Nanobody mutations at the helical face of YdaF

A lone tryptophan sits among the threonines, leucines and polar residues of a helical site on YdaF, a putative ribosomal N-acetyltransferase from Gammaproteobacteria. The binder reviewed here is a nanobody (VHH) modelled against that site. All structures and all effects on binding are computed, and none comes from a laboratory test.

Target sequence, possibly one domain of the protein: MQQIIESHRLILRPFSLADAKHVAELAGDKQISEMTANIPYPYSISDAENWIRTHETLFLSGKGVVYAIVLKATSEVIGAISFPKLENGLGILGYWLGVPYWGSGYATEASKSLISFSKEHYGLTKLQVMHLVGNERSKSVIKKLGIKYVGDQVNRMQGKEREVSVYMSEV

Starting nanobody: QVQLQESGGGLVQAGGSLRLSCAASGSSISDYVMGWYRQAPGKQRELVAVIDGDSTKYADSVKGRFTISRDNAKNTVYLQMDSLRPEDTAVYYCNALLLGFWLDYYWGQGTQVTVSS

Predicted starting complex, target first:
């Protein structure tokens, strides 16, 4: 069904419900929920389970995919990377990493691997990415991926209007 | 935002039929990927059926017996359950996914289906 993707240090695989406790621990850090769309604070194990349960429906629709980012050295889930939308060749890329795993290039490595795999297997031809204005970590990853800034917009996130910077490129 | 309300559950004899409804409010379901899930006592919630536009998909355990459909004018998704078996006994949940910059998802509260032998 959904294939595993390997990079130098990482495995991208589907989440399972067994991951939910660890996901809640990592994603429940306020630094992540403040800068990531659709992760509420507080974030419970039940929230993680409800999120993981949606992944099969998304994949079977053929219009998106979610991967756990797994560190090969420890077999630990360290974050998530996904196309919450992948339709007509346009993929909207999203990710988050647990705070202990920031600063080691994992988001960039995971992103490059998913993009390369998706060009071949998911018909990806155009990439769209966004981050909340002020999220310098996400901006840095996007810059390393070479994706062009196209403008800001206002989106409604977690019950309030938030400014986001939008980036697009062909792949 | 969308709110989902399941109905149509109940007690039915094996071999019988039941039709579940998932009424949506707050947003039109026409742009959502809609699904039915079920959870039997002591089991994990499992996918039953998915509908996206005219495309439908089913779990192997229900294929040929269950039919998912939707009526956009009534903003409602249905699960027609025929040839019911005691192993179909579960709480049935409706699910909606909105695809975009992030995955928005919504769950209903569930409706109980009990199939007696």
């Amino acid at each position: 069904m959904q294939q595993i993707i390997e990079s130098h240090r990482l495995i991208l695989r589907p989440f399972s419900l067994a991951d939910a406790k660890h996901v809640a621990e990592l994603a429940g850090d306020k630094q992540i929920s403040e800068m990531t769309a659709n992760i509420p604070y507080p974030y419970s194990i039940s929230d993680a389970e409800n999120w993981i349960r949606t992944h099969e429906t998304l994949f079977l629709s053929g219009k998106g995919v979610v991967y756990a980012i797994v560190l090969k050295a420890t077999s630990e889930v360290i974050g998530a990377i996904s196309f919450p939308k992948l339709e007509n060749g346009l993929g909207i890329l999203g990710y988050w990493l647990g705070v202990p795993y920031w600063g080691s290039g994992y988001a960039t490595e995971a992103s490059k691997s998913l993009i390369s795999f998706s060009k071949e297997h998911y018909g990806l031809t155009k990439l769209q990415v966004m981050h909340l204005v002020g999220n310098e970590r996400s901006k840095s990853v996007i810059k390393k991926l070479g994706i062009k800034y196209v403008g800001d917009q206002v989106n409604r996130m977690q019950g309030k209007e938030r400014e986001v910077s939008v980036y697009m490129s062909e792949v | 935002q969308v709110q989902l309300q399941e109905s149509g559950g109940g007690l039915v004899q094996a071999g019988g039929s039941l039709r579940l409804s998932c009424a949506a409010s707050g947003s039109s379901i026409s742009d959502y990927v809609m699904g039915w899930y079920r959870q039997a006592p002591g089991k994990q919630r499992e996918l039953v059926a998915v509908i996206d536009g005219d495309s439908t998909k089913y779990a192997d355990s229900v294929k040929g017996r269950f039919t998912i459909s939707r009526d956009n004018a009534k903003n409602t998704v249905y699960l027609q359950m025929d040839s019911l078996r005691p192993e179909d006994t579960a709480v049935y949940y409706c699910n909606a996914l909105l695809l975009g910059f992030w995955l928005d998802y919504y769950w209903g509260q569930g409706t109980q289906v009990t199939v007696s032998s």

Numbering runs sequentially along each chain and follows no antibody scheme. The target's tryptophan, W51, belongs to a helical stretch that runs through T54, T57, L58 and L60 to S61, with K63 in the loop beyond. The starting nanobody covers this stretch with framework residues Y37, L47 and W107 and with parts of its CDRs. The tip of CDR3 reaches a second patch, made of target loop residues A37 and N38 and strand residues M130, N155 and M157. Each trial mutates the running best, initially the starting nanobody, and is compared with it.

In the first trial, with W102P, the complex is predicted to form more readily. The tryptophan at the CDR3 tip lies against target A37, N38, M130, N155 and M157. Proline keeps A37, N38 and M157 and gives up the rest, while the neighbouring binder residue F101 gains contact with A37 and M157 and a backbone hydrogen bond to N155. A small, rigid residue probably shapes the turn and leaves room for the phenylalanine to settle. W102P is carried forward.

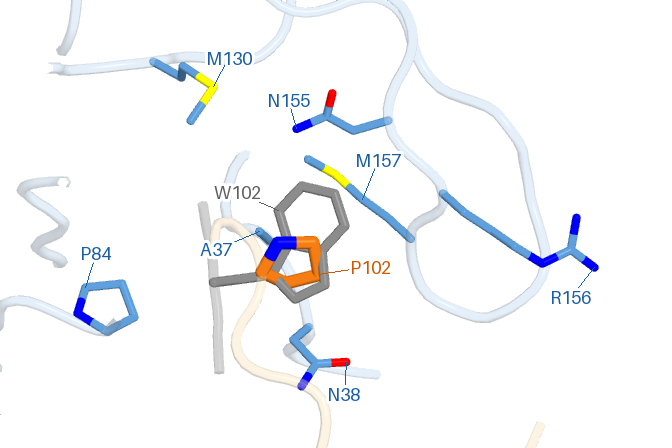
W102P beside target A37, N38, M130, N155 and M157, with the old side chain gray, the new one orange and the target's residues blue. Here and below, any dashes link polar atoms that lie close in one sampled model; only those that persist from model to model count as bonds in the text.

V33A + K57S + F101W is predicted to bind far more weakly than the running best, and the model cannot place the variant with confidence. Before the change, V33 in CDR1 rests on target S61, K57 in CDR2 hydrogen-bonds to the backbone of target L60, and F101 fills the patch around target A37, M130 and M157. Shortening the first two may remove support, and the larger ring may crowd the patch, but the trial cannot separate these effects. The set is dropped.

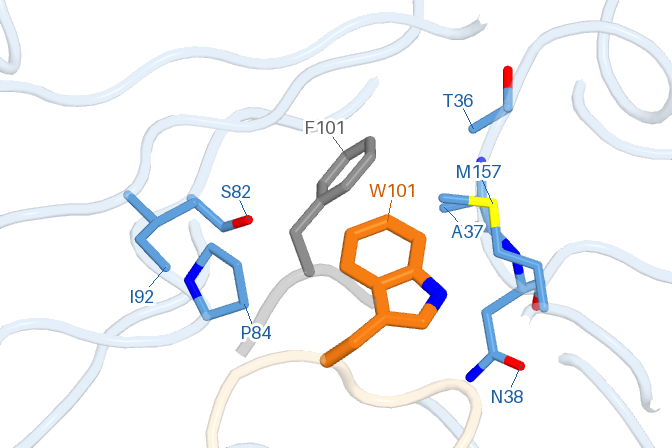
F101W near target A37, N38, I92 and M157, with the variant laid onto the earlier design's pose.

D54S, placed in the running best, leaves predicted binding about where it was. Neither aspartate nor serine at this CDR2 position makes a lasting contact with the target, which is consistent with the lost charge mattering little. The mutation is not kept at this step.

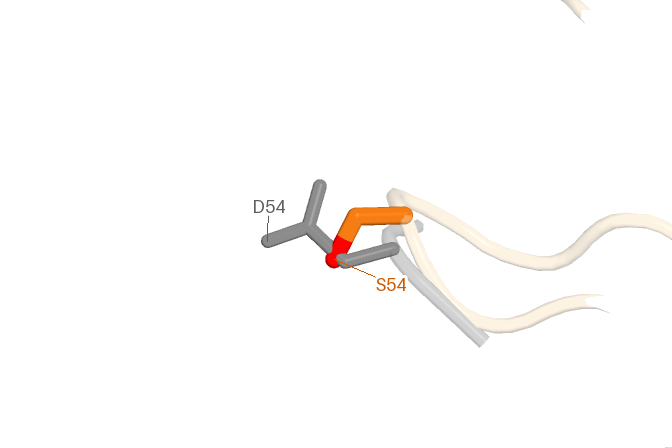
D54S, with no target residue close enough to be drawn.

For Y105L, the predicted outcome is a large loss of affinity. The CDR3 tyrosine lies across target N50, W51 and T54, whereas the leucine variant has no reliable modelled position on the target. Leucine is hydrophobic but lacks a broad, flat ring, which may be what this part of the helix needs. Y105 stays.

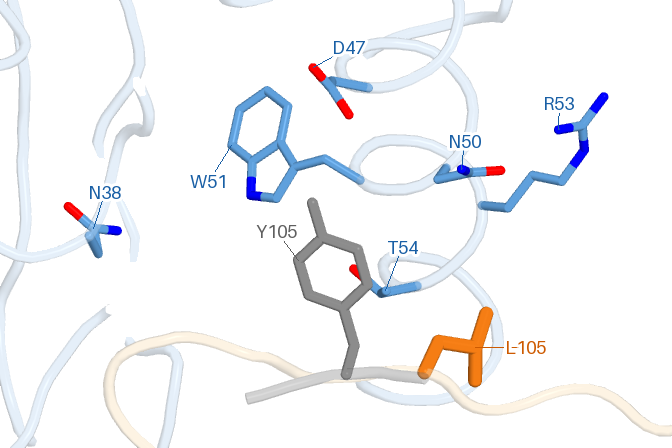
Y105L beside target N50, W51, R53 and T54.

With V33P, the complex is predicted to form much less readily. Valine touches target S61, and the proline variant yields no trustworthy complex from which to read new contacts. Proline removes a backbone NH and restricts the chain where CDR1 enters a strand, so the harm may be to the nanobody's own shape. V33 is retained.

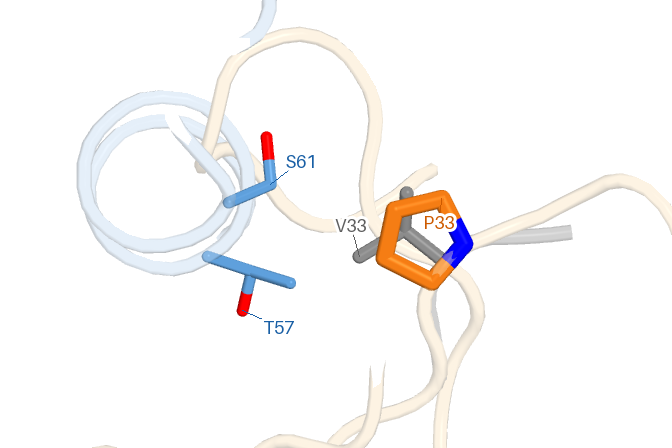
V33P near target T57 and S61, with the variant laid onto the earlier design's pose.

Y105I, against the running best, gives far weaker predicted binding. Isoleucine still touches target W51 and T54 but no longer reaches N50. The framework also loosens: binder Y37 loses its packing against target T57 and its hydrogen bond to that residue's backbone, and binder L47 leaves target L60. The ring at 105 therefore seems to help seat the nanobody along the whole helix. The mutation is discarded.

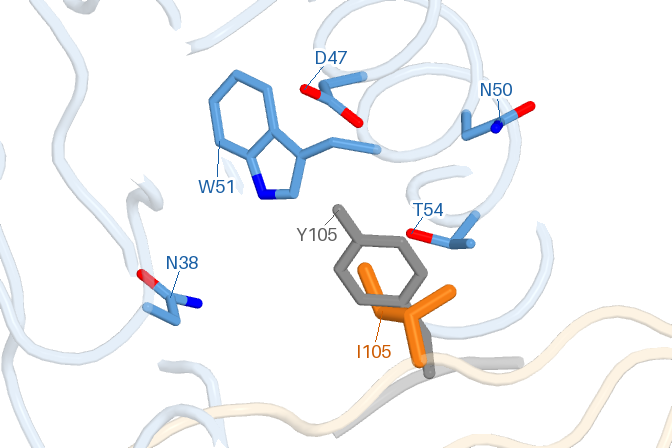
Y105I beside target N50, W51 and T54.

D52S + D54S + S55D, introduced together in CDR2, shifts predicted binding favorably. At binder position 52, a salt bridge to target K63 becomes a serine hydrogen bond, while positions 54 and 55 have no steady contact before or after. Binder V50 gains target S61 and binder N95 gains a hydrogen bond to target T57, although binder Q44 loses target L17 and binder L103 loses target L58. The smaller residue at 52 may let the nanobody sit more snugly on the helix, but this trial alone cannot assign the credit. All three mutations enter the running best.

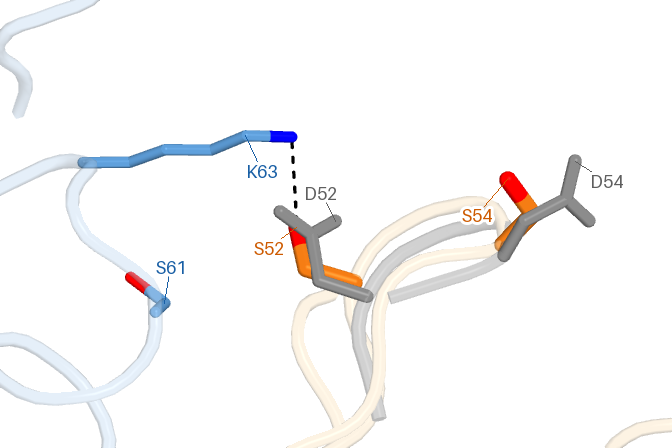
D52S and D54S, with target S61 and K63.

For L103H, the model predicts a large loss of affinity. The CDR3 leucine hydrogen-bonds through its backbone to target N38. Histidine instead leans on target L58 and P84, and that bond disappears, as do the backbone bond from binder F101 to target N155 and the contact of binder P102 with target A37. Since histidine has the same backbone, the likely explanation is that its polar ring pulls the loop tip out of register. L103 stays.

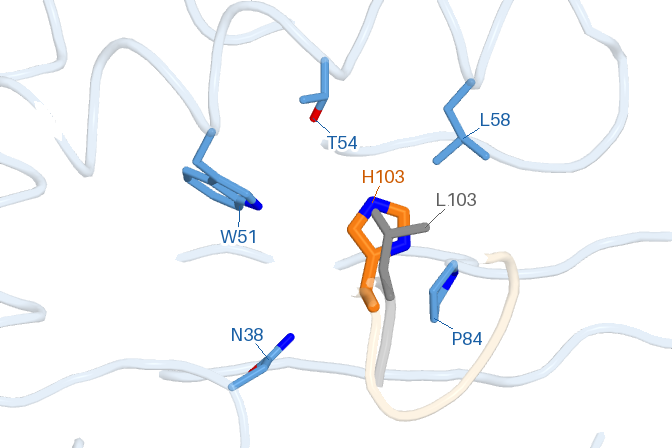
L103H among target N38, W51, T54, L58 and P84.

With V33P + L103R + Y105T, the complex is expected to form far less readily, and its modelled arrangement is too uncertain to interpret. The mutations replace the binder residues that meet target S61, N38 and the surface around W51. V33P is already very damaging alone, so the result says little about the arginine or threonine individually. None is kept.

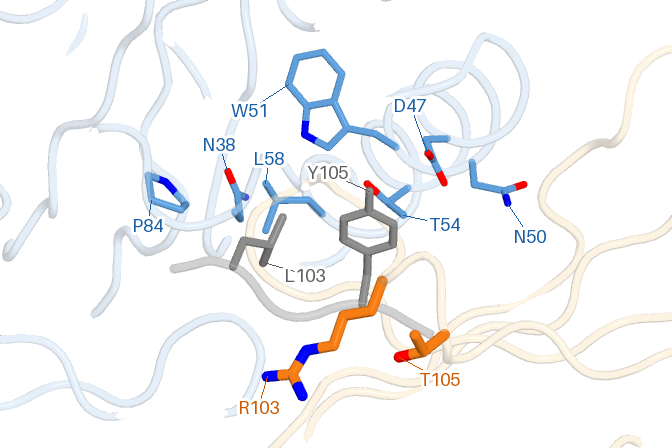
L103R and Y105T near target N38, N50, W51, T54 and L58, with the variant laid onto the earlier design's pose.

Y105F is roughly equivalent to the running best in predicted binding. Phenylalanine covers target N50, W51 and T54 just as tyrosine does, and binder F101 picks up target V164. Read alongside leucine and isoleucine, this suggests that the aromatic ring does the work and the hydroxyl is dispensable. With no clear gain, tyrosine remains.

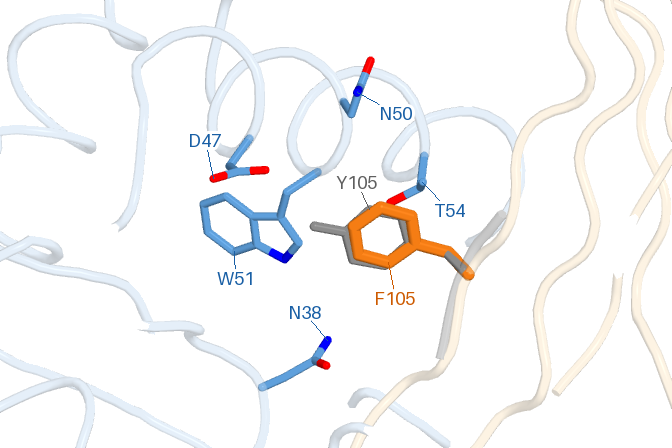
Y105F beside target N50, W51 and T54.

L97I makes little difference to predicted binding. Both CDR3 side chains sit against target T54, T57 and L58, where threonine methyl groups and the leucine offer a nonpolar surface. Nearby contacts rearrange, with binder L99 leaving target L58 and binder L103 taking up L58 and P84. The surface appears to accept either branching pattern, and L97 is left in place.

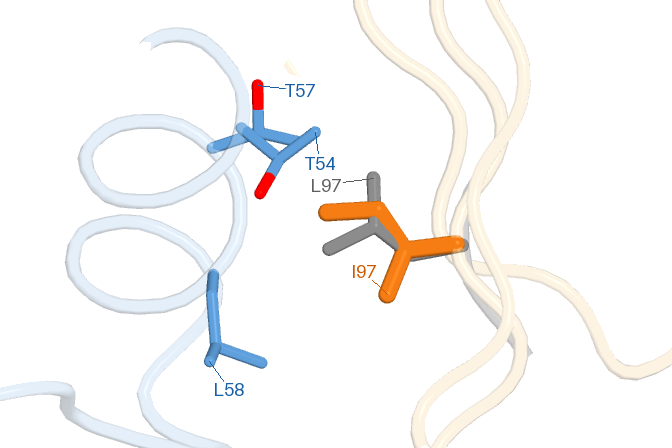
L97I against target T54, T57 and L58.

For L97V, the prediction is essentially no change in affinity. The shorter valine keeps target T54 and T57 but falls short of L58. Binder L103 again reaches target L58 and P84, and binder W107 exchanges packing against target T54 for a hydrogen bond to it. Neighbours seem able to make up for a slightly smaller aliphatic residue here. The running best is unchanged.

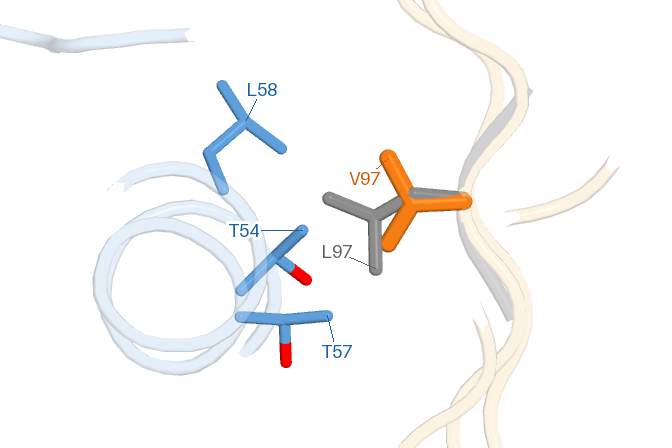
L97V beside target T54, T57 and L58.

With L99N, the complex is predicted to form much less readily. This CDR3 leucine nestles against target L58, K63 and K85, whereas asparagine only grazes L58, P84 and K85. Binder Y37 loses its bond to the backbone of target T57, and binder L47 and V50 lose target L60 and S61, respectively. Lysines have long hydrocarbon stems, so this spot is probably more hydrophobic than its charges suggest, and a poor home for an amide. L99 is kept.

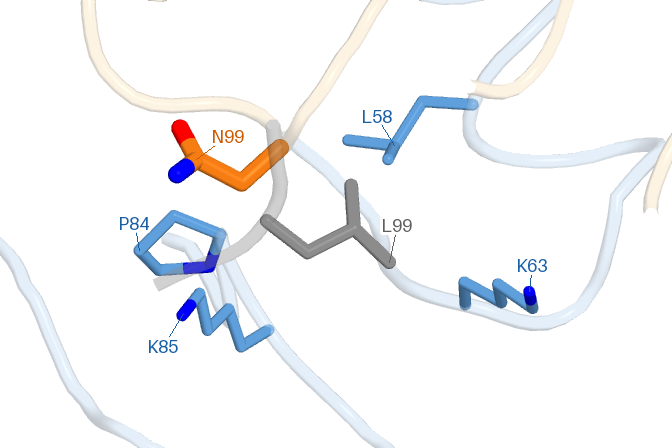
L99N among target L58, K63, P84 and K85.

Y105N falls far below the running best in predicted binding strength. Asparagine holds only target T54 and gives up N50 and W51. The hydrogen bonds from binder Y37 to the backbone of target T57 and from binder N95 to T57 also go, and scattered new contacts elsewhere do not compensate. A small polar residue appears no better a substitute for the ring than an aliphatic one, and the mutation is dropped.

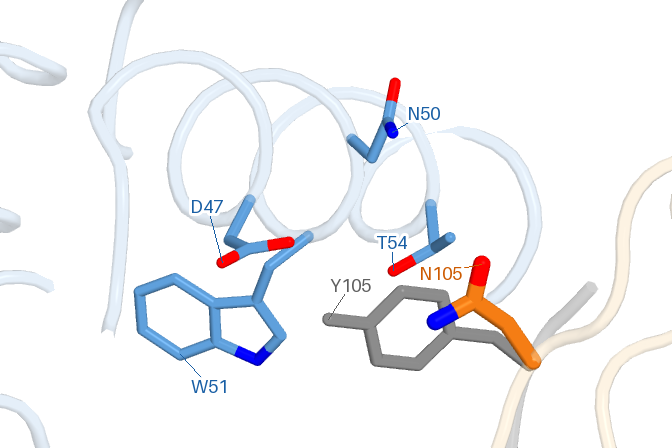
Y105N beside target N50, W51 and T54.

S52D, placed in the running best, shifts predicted binding unfavorably. It restores the salt bridge to target K63 in place of the serine hydrogen bond, but binder V50 loses target S61 and binder N95 loses its bond to target T57. Those are the very contacts gained with the three CDR2 mutations, and this single reversal isolates serine 52 as a contributor. A close fit along the helix seems to be worth more than the charge pair. S52 stays.

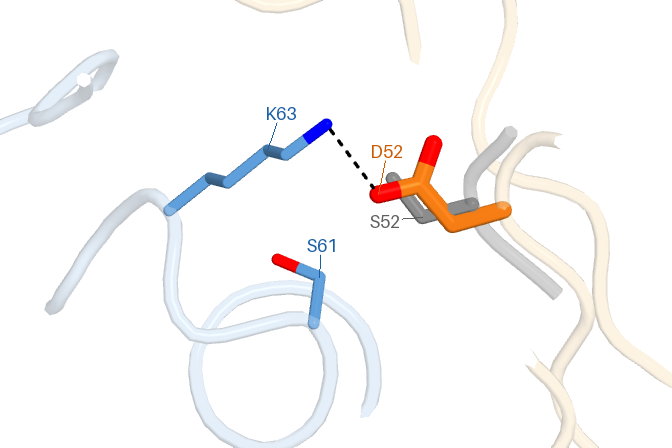
S52D with target S61 and K63.

For M34V, the predicted outcome is a gain of affinity. The CDR1 methionine has no steady target contact, and valine only brushes target T57. Binder S52 adds packing against target K63, while binder L99 loses target L58. These small changes do not explain the gain. Position 34 usually faces a nanobody's core, so an indirect effect on loop support is possible. M34V is carried forward.

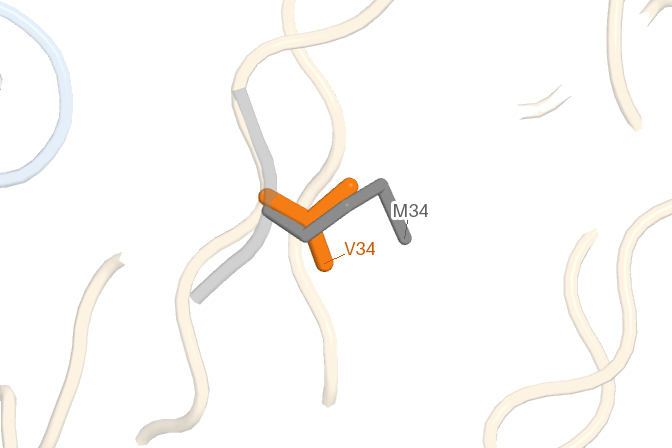
M34V, with no target residue near enough to be drawn.

The overall best design carries M34V + D52S + D54S + S55D + W102P. It is predicted to bind far better than the starting nanobody, and its interface is modelled with confidence.

Final nanobody: QVQLQESGGGLVQAGGSLRLSCAASGSSISDYVVGWYRQAPGKQRELVAVISGSDTKYADSVKGRFTISRDNAKNTVYLQMDSLRPEDTAVYYCNALLLGFPLDYYWGQGTQVTVSS

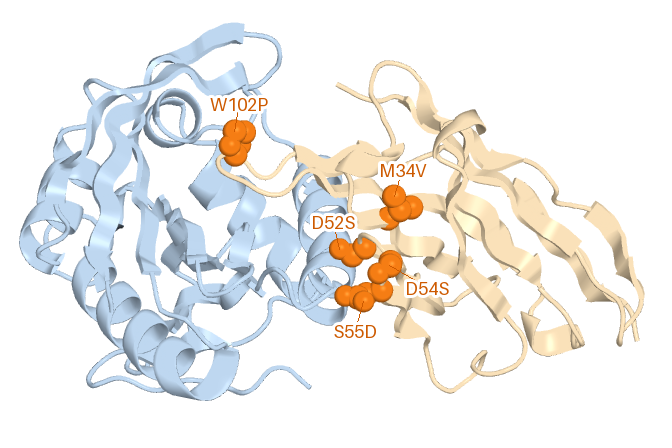
The whole final complex, with the target pale blue, the binder pale orange and the side chains that differ from the start as orange spheres.

The predictions favor a binder that lies closely along the target helix from N50 to S61. They call for an aromatic ring, tyrosine or phenylalanine, at binder position 105 over target N50, W51 and T54. Position 97 accepts leucine, isoleucine or valine against target T54 and T57, and position 99 favors leucine against the stems of target K63 and K85. Binder Y37, L47, V50, N95 and W107 complete this face in the final model, though none is varied here. At position 52, a small, neutral serine suits target K63 better than aspartate does.

At the second patch, the predictions favor P102 beside F101, with L103 retained, so that the loop backbone bonds to target N38 and N155 while the phenylalanine covers A37, M130 and M157. Valine is favored at 34 for reasons that remain unclear, position 54 appears tolerant, and S55D is never tested alone. The changes they advise against are a non-aromatic residue at 105, asparagine at 99, histidine at 103, proline at 33, and a salt bridge at 52 gained at the expense of contact with the helix.